# Mutating a minibinder against a YolD-like protein

A glycine, the residue with no side chain, sits in a helix of the YolD-like protein from Bacillaceae, leaving room among its greasy neighbours. Charged residues on nearby strands and loops border this patch. The binder is an 84-residue helical minibinder. Every structure and every change in binding described here is predicted by computation, not measured.

Target: MEKLQRGNKLWEMKFVLPEHTAALKQWREAQDKISKPTLDEQELMEIGHVVMDSLKHELEVNVIYWEDGDFCEVVGVVERVDRYEKYIKLRTEDDILTIKVDCLMSVERV

Starting binder: SMLDEIEELLDETEQYFDSMTPDEREEISIELNAVYDWMEENEDDVPEEMKERFEKAMKHAFEVLIPVWEYDFQQLLKERLQNQ

Computed backbone of the complex, before any changes:
């Protein structure tokens, strides 16, 4: 007696999977994301001055930055600028936050 | 030991930082940042006198390097402008 011991082909039929529904939801959420805005020369110069003033004089600044399609806002003091990895380190009330220079949108004195 | 290496860094910084080349100063600043991070995590292991020496040395080193870092940051922003 030789029974078929191969895989069960009938259960390989295509079914709608929960992952398919989740992918449609993720696509819709991605449509609401904001592309990273560009800044003009004056906006970038102002960021440069305020970041360096914060670093030099330990002044609190309000930072708006772009992250993964959204804008984030945080207050802190700039502790470090890294030219090789192209970020700033911002000391906040609770921790140190690393923000890429390319993602800085606004830095203003508090 | 880590404290022995910090002592050597402090001796070198205190004696020679002002006469170092720009590249040597940047290398020292990297070492000072690493020590700073280690001291934040190990405060109880560090003599208070060593903390005071380190704070003084790091402050001086950073005051000397800030104009260099300002130039570098301005170049980063210029690159961002050009690459948008």

Each round mutates the working design, the best binder so far, and is compared with it. All mutations are in the binder, and target residues are marked as such.

## Round 1: isoleucine in place of Ala57

Ala57, in the binder's third helix, has no steady target contact. What happens to binding with a larger side chain here?

Prediction: Binding increases, and Ile57 joins the working design. It makes no steady contact either, but binder Glu26 gains a hydrogen bond to target Tyr84, and binder Tyr36 to target Glu79 and Arg91. The effect is probably indirect, perhaps through the binder's own packing.

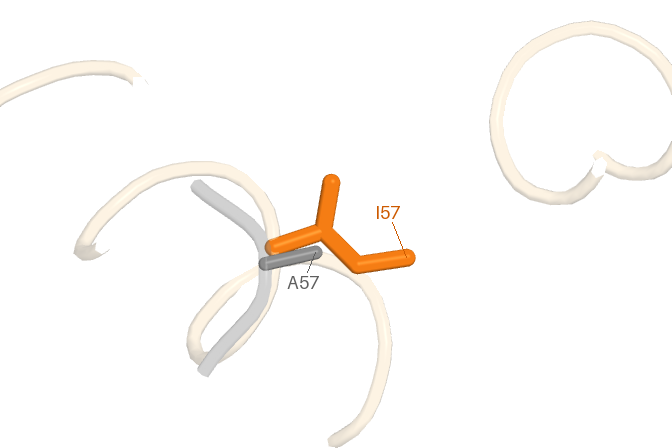
Isoleucine (orange) in place of Ala57 (gray), with no target residue (blue in other close-ups) near enough to draw. The close-ups each come from a single predicted structure, whose polar contacts are dashed; the text goes by what most predictions agree on, which may be fewer bonds.

## Round 2: lysine in place of Glu26

Glu26, in the second helix, forms a salt bridge with target Arg83, and packs against and hydrogen-bonds to target Tyr84. Does binding go down after this mutation?

Prediction: Yes, it goes down. Lys26 finds no steady partner, probably because a positive charge suits the arginine-bearing loop poorly.

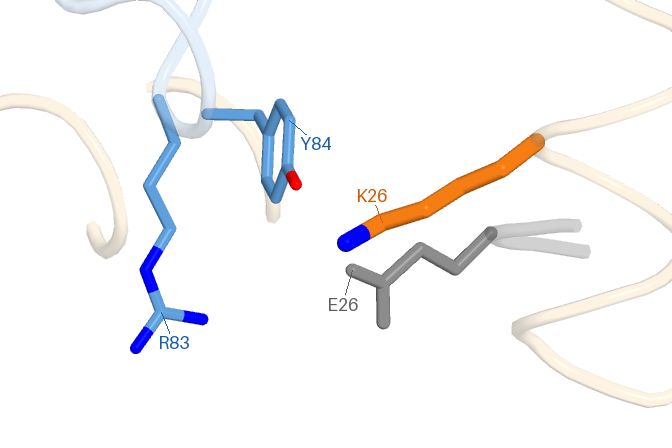
Lysine in place of Glu26, with target Arg83 and Tyr84.

## Round 3: serine in place of Glu26, tryptophan in place of Asp37, glutamate in place of Asp72

Glu26 and third-helix Asp72 pair with target Arg83, while second-helix Asp37 pairs with target Arg80 and Lys89. Are these mutations harmful or helpful?

Prediction: Harmful. Ser26 only grazes target Arg80, Trp37 grazes target Arg91, and Glu72 rests on target Arg83 without a salt bridge. Lost charge pairing is a likely cause, though no single mutation can be blamed.

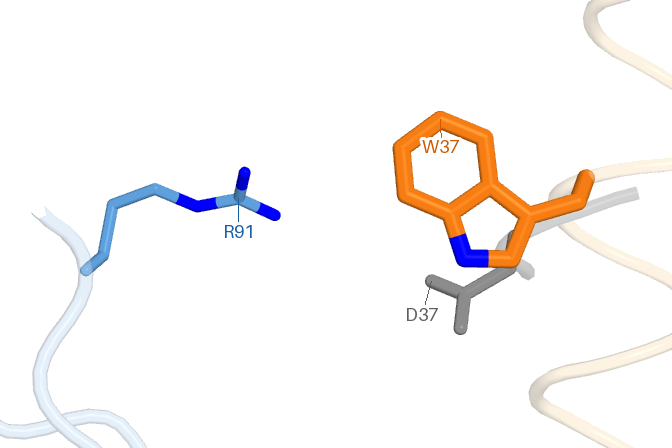
Tryptophan in place of Asp37, with target Arg91 and the old binder laid onto the new pose.

## Round 4: aspartate in place of Glu40, tyrosine in place of Leu76, lysine in place of Arg80

Second-helix Glu40 pairs with target Arg91. In the third helix, Leu76 packs on target Arg83, Lys86 and Val101. Binder Arg80 lies against target Leu39, Leu44 and Asp102, hydrogen-bonding to the target backbone at Val101, Asp102 and Leu104. What happens to binding?

Prediction: Binding decreases sharply, and no reliable complex emerges. Tyrosine may be too bulky for leucine's place, but the effects cannot be separated.

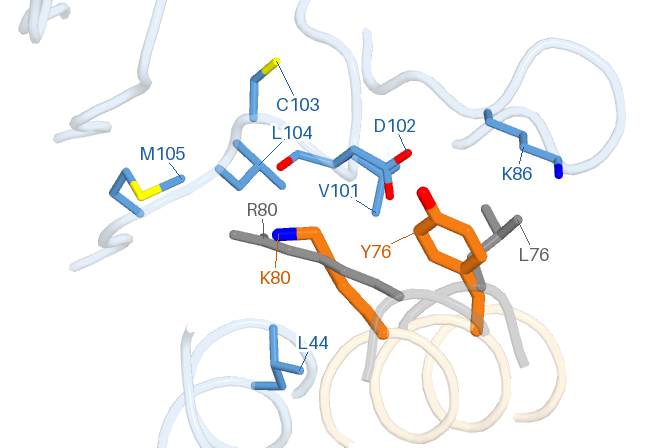
Lysine in place of Arg80 and tyrosine in place of Leu76, laid onto the earlier pose near target Leu44, Lys86, Val101 and Asp102.

## Round 5: glycine in place of Glu70, tyrosine in place of Phe73, lysine in place of Arg80

Third-helix Glu70 packs on target Met52 and pairs with target Lys56. Phe73 fills the hollow at target Gly48, among Val51, Met52, Val81, Ile88 and Val101. Binder Arg80 holds the target backbone. Does binding go down?

Prediction: Yes, steeply, with no trustworthy pose. Glycine tends to loosen helices and a hydroxyl is costly to bury, so either could contribute.

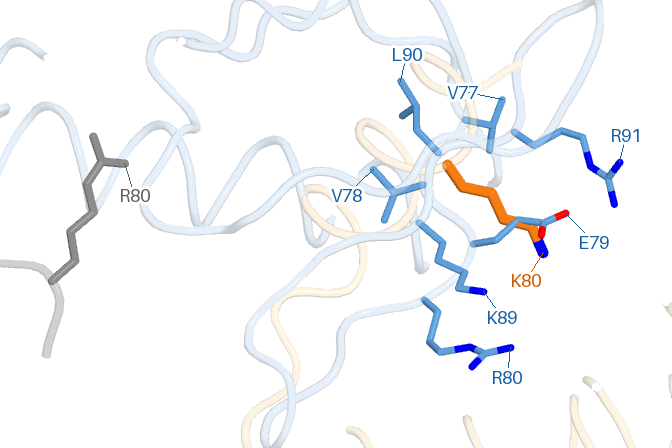
Lysine in place of binder Arg80, laid onto the earlier pose, with target residues including Glu79, Arg80 and Arg91.

## Round 6: isoleucine in place of Asp37, valine in place of Arg80, alanine in place of Leu81

Asp37 pairs with target Arg80 and Lys89. Binder Arg80 and its neighbour Leu81 cover target Leu44, with Leu81 also touching target Glu41. Is this set harmful or helpful?

Prediction: Very harmful, leaving the binder's position uncertain. The replacements can form neither salt bridges nor side-chain hydrogen bonds, which may explain the loss.

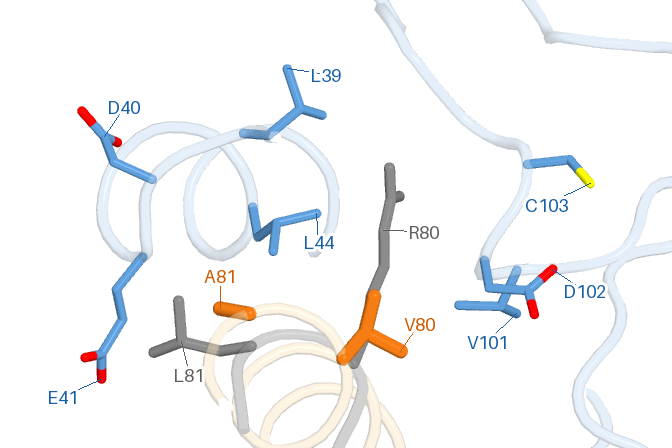
Valine in place of Arg80 and alanine in place of Leu81, near target Glu41, Leu44 and Asp102.

## Round 7: alanine in place of Glu40, glutamine in place of Glu70, valine in place of Leu81

Glu40 pairs with target Arg91, Glu70 pairs with target Lys56, and Leu81 packs on target Glu41 and Leu44. What happens to binding?

Prediction: Binding decreases. Ala40 loses contact, Gln70 trades its salt bridge for a hydrogen bond, and Val81 keeps leucine's partners. Weaker charge attraction may contribute.

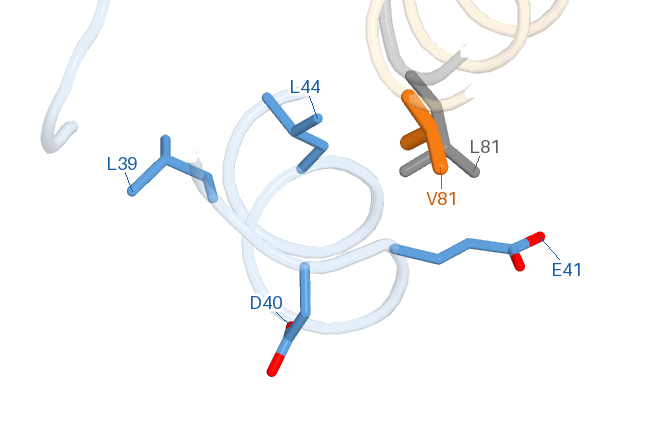
Valine in place of Leu81, near target Glu41 and Leu44.

## Round 8: glutamine in place of Glu26, arginine in place of Glu70, asparagine in place of Glu79

These glutamates pair with target Arg83, Lys56 and Lys86 respectively, the last from late in the third helix. Does binding go down?

Prediction: Yes, a long way, and the complex cannot be placed with confidence. Removing acids while adding a base plausibly mismatches this positive border.

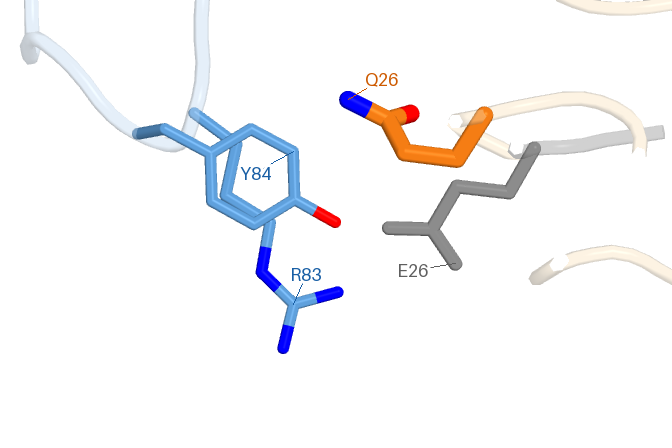
Glutamine in place of Glu26, laid onto the earlier pose beside target Arg83 and Tyr84.

## Round 9: lysine in place of Arg80

Binder Arg80 hydrogen-bonds to the backbone of target Val101, Asp102 and Leu104. Is lysine, on its own, harmful or helpful?

Prediction: Harmful. Lys80 still packs on target Leu44 and gains a salt bridge to target Asp102, but keeps a backbone bond only to Asp102. In this design, the charge pair apparently does not make up for arginine's wider hydrogen bonding.

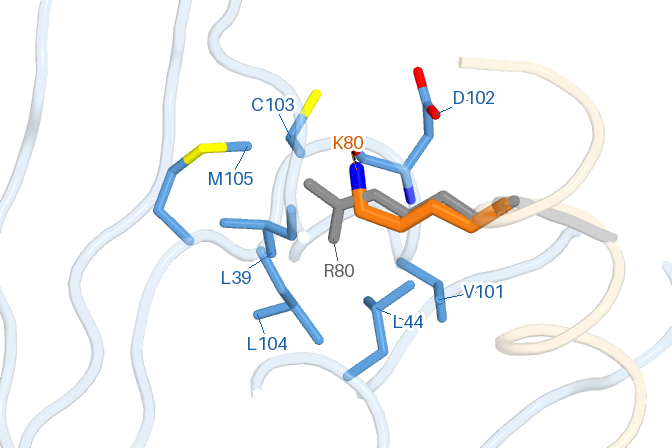
Lysine in place of Arg80, near target Leu44, Val101, Asp102 and Leu104.

## Round 10: tryptophan in place of Leu76, tyrosine in place of Leu77, asparagine in place of Arg80

Leu76 packs on target Arg83, Lys86 and Val101, while Leu77 and binder Arg80 lie against target Leu44. What happens to binding?

Prediction: Binding decreases greatly, with no dependable pose. The rings may crowd the interface, and asparagine may be too short to reach arginine's partners.

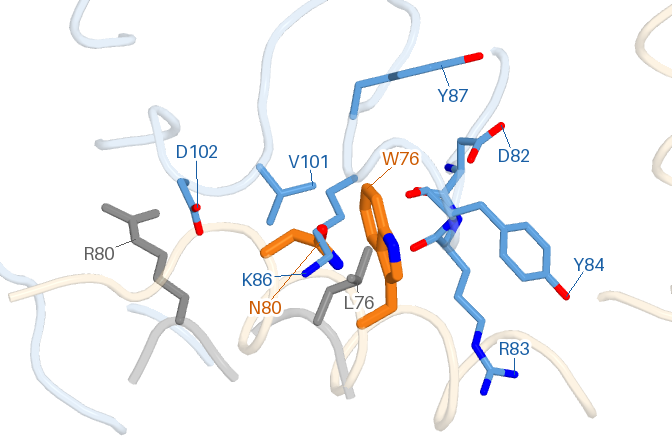
Asparagine in place of Arg80 and tryptophan in place of Leu76, laid onto the earlier pose near target Arg83, Lys86 and Asp102.

## Round 11: arginine in place of Glu43

Glu43, in the second helix, has no steady target contact. Does binding go down when its charge is reversed?

Prediction: No, it stays about level, and the mutation is not kept. Arg43 also has no steady partner, which probably explains the tolerance. Binder Asp37 loses its salt bridge to target Lys89 at no evident cost.

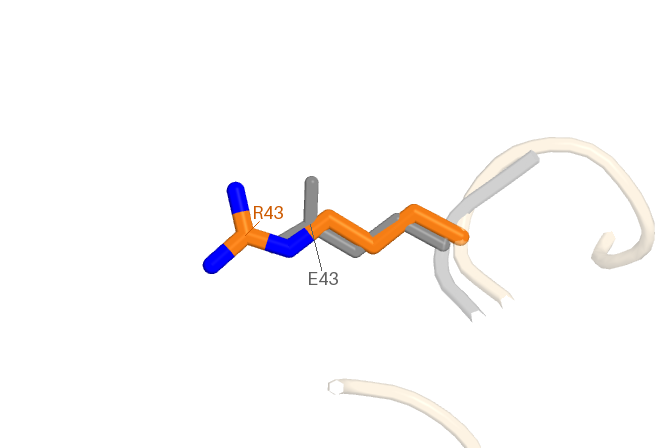
Arginine in place of Glu43, with the old binder laid onto the new pose and no target residue near enough to draw.

## Round 12: threonine in place of Tyr36, asparagine in place of Asp37, arginine in place of Glu70

Second-helix Tyr36 hydrogen-bonds to target Glu79 and Arg91, Asp37 pairs with target Arg80 and Lys89, and Glu70 with target Lys56. Are these mutations harmful or helpful?

Prediction: Harmful. Thr36 and Asn37 lose steady contact. Arg70 still packs on target Met52 but brings its positive charge close to target Lys56, so repulsion may add to the loss.

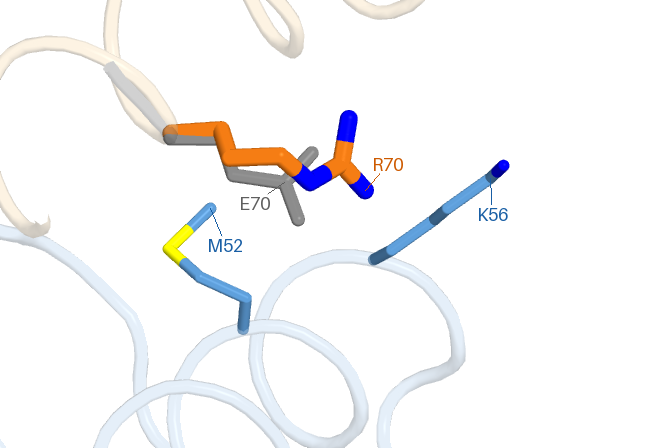
Arginine in place of Glu70, with target Met52 and Lys56.

## Round 13: lysine in place of Glu26, leucine in place of Phe62, histidine in place of Leu77

Glu26 touches target Arg83 and Tyr84. Along the third helix, Phe62 packs on target Leu55 and Leu77 on target Leu44. What happens to binding?

Prediction: Binding decreases sharply, and no convincing complex forms. Lys26 alone costs less, so poorer nonpolar packing at position 62 or 77 probably adds to the damage.

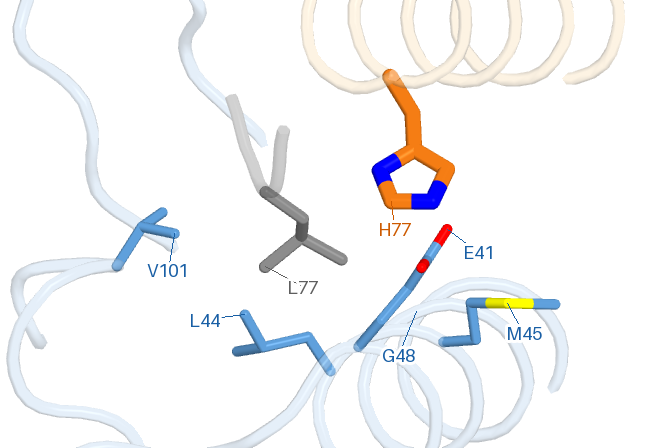
Histidine in place of Leu77, laid onto the earlier pose near target Leu44, Gly48 and Val101.

## Round 14: glutamine in place of Glu40

Glu40 forms a salt bridge with target Arg91. Does binding go down without the charge?

Prediction: No, it stays roughly level, and the working design is unchanged. Gln40 makes no steady contact, suggesting that this outlying salt bridge contributes little.

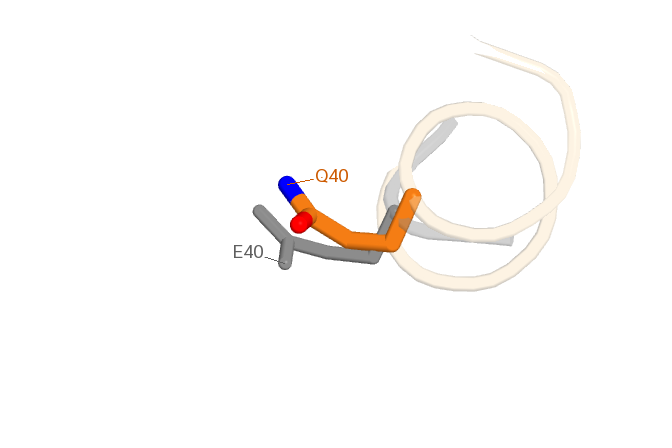
Glutamine in place of Glu40, with the old binder laid onto the new pose and no target residue near enough to draw.

## Round 15: leucine in place of Glu26, glutamine in place of Glu70, glutamate in place of Leu76

Glu26 pairs with target Arg83 and Glu70 with target Lys56, while Leu76 packs on target Arg83, Lys86 and Val101. Is this set harmful or helpful?

Prediction: Very harmful. The binder shifts, bringing Leu26 onto target Pro18. Gln70 hydrogen-bonds to target Lys56, and Glu76 touches target Lys86 and Val101 without forming a salt bridge. An unpaired charge against valine may be part of the cost.

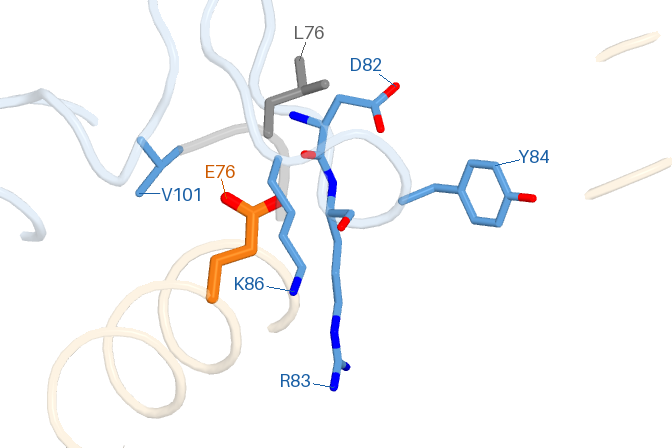
Glutamate in place of Leu76, near target Arg83, Lys86 and Val101, with the old binder laid onto the new pose.

## Round 16: arginine in place of Glu43, methionine in place of Glu63, lysine in place of Arg80

Neither Glu43 nor third-helix Glu63 has a steady target contact, while binder Arg80 holds the target backbone around Asp102. What happens to binding?

Prediction: Binding increases greatly, and all three mutations enter the working design. Arg43 and Met63 have no steady partners. Lys80 packs on target Leu44 and pairs with target Asp102, without the backbone bonds. Elsewhere, binder Trp69 settles onto target Leu55 and Arg80, and binder Gln75 onto target Arg83, while binder Tyr36 lets go of target Glu79.

Alone, Arg43 is predicted to be neutral and Lys80 harmful, and Met63 is untested. The gain belongs to the combination, and the contacts do not fully explain it.

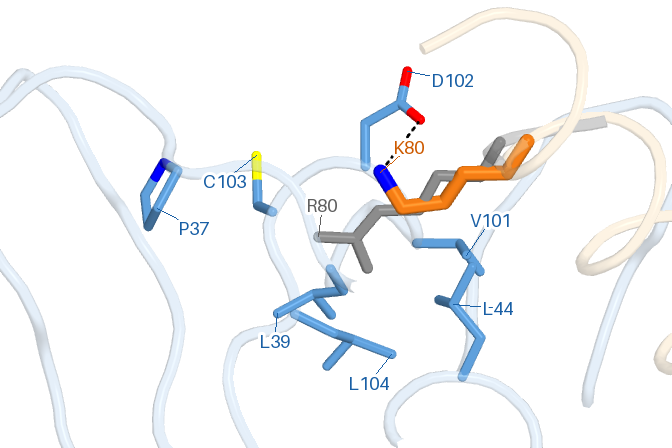
Lysine in place of Arg80, near target Leu39, Leu44 and Asp102.

## Round 17: phenylalanine in place of Glu79

Binder Glu79 now forms its salt bridge with target Arg83. Does binding go down after this mutation?

Prediction: Yes, steeply, with no reliable pose. This single mutation suggests that an acid suits the positive loop far better than a large nonpolar ring.

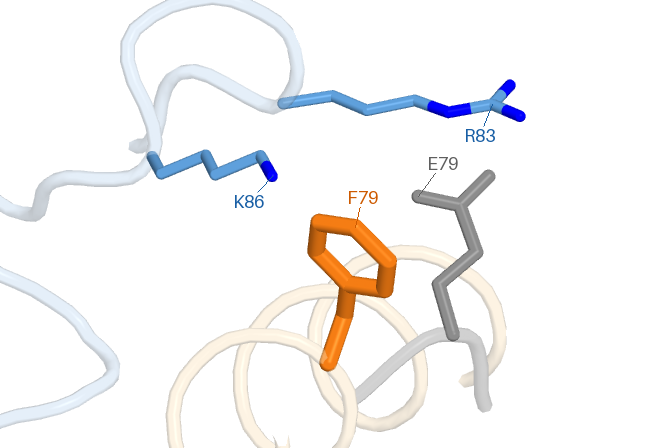
Phenylalanine in place of Glu79, laid onto the earlier pose beside target Arg83 and Lys86.

## Round 18: valine in place of Glu70, valine in place of Leu76, aspartate in place of Glu79

Glu70 pairs with target Lys56 and binder Glu79 with target Arg83, while Leu76 packs on target Arg83, Lys86 and Val101. Are shorter side chains harmful or helpful?

Prediction: Very harmful, and the binder shifts. Val70 packs on target Met52, Leu55 and Lys56, Val76 keeps leucine's partners, and Asp79 just brushes target Lys86. The lost salt bridges and valine's poor fit in helices may both contribute.

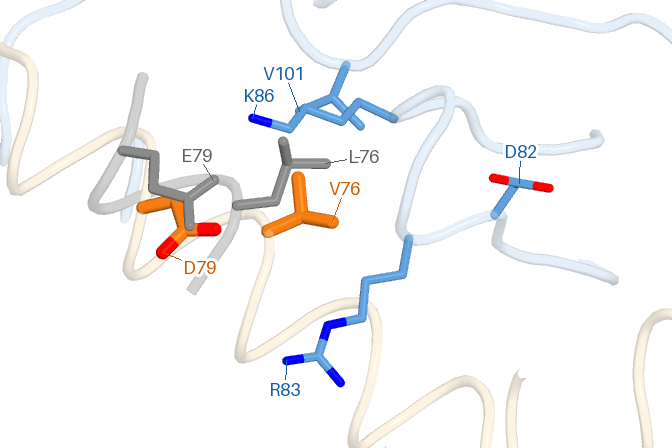
Valine in place of Leu76 and aspartate in place of Glu79, near target Arg83, Lys86 and Val101.

## Round 19: leucine in place of Phe62, methionine in place of Phe73, histidine in place of Leu77

Phe62 covers target Leu55, Phe73 fills the hollow at target Gly48, and Leu77 packs on target Leu44. What happens to binding?

Prediction: Binding decreases sharply, and the binder's placement is uncertain. Losing the phenyl rings and adding a polar histidine probably weakens the nonpolar core.

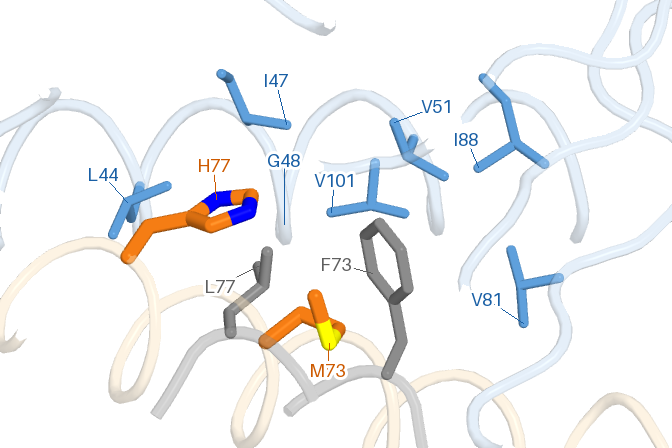
Methionine in place of Phe73 and histidine in place of Leu77, laid onto the earlier pose near target Leu44, Gly48 and Val51.

## The final design

The best design comes from round 16 and carries Arg43, Ile57, Met63 and Lys80. It is predicted to bind far better than the start, with a confidently modelled interface.

Final binder: SMLDEIEELLDETEQYFDSMTPDEREEISIELNAVYDWMEENRDDVPEEMKERFEKIMKHAFMVLIPVWEYDFQQLLKEKLQNQ

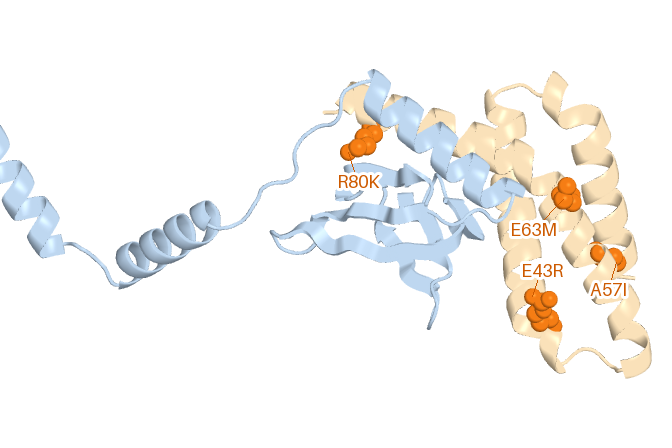
The final complex, with the target pale blue, the binder pale orange and side chains that differ from the start as orange spheres.

## What this target wants

The predictions favor a nonpolar face on the binder's third helix: Phe73 over target Gly48, Phe62 and Trp69 on target Leu55, Leu76 on target Val101, and Leu77 and Leu81 on target Leu44. Variants that change this face fare worse, though always with other mutations present.

Around it, they favor glutamate at binder positions 26 and 79, by the target's Arg83 loop, and more tentatively at 70, facing target Lys56. Position 80 suits a long, positive side chain near target Asp102, with the choice of arginine or lysine depending on the rest of the binder. Positions 40 and 43 appear tolerant, and residues without target contacts, such as 57, can still matter.

The predictions argue against positive charges facing the target's basic border, and against polar, oversized or shortened side chains in the nonpolar core.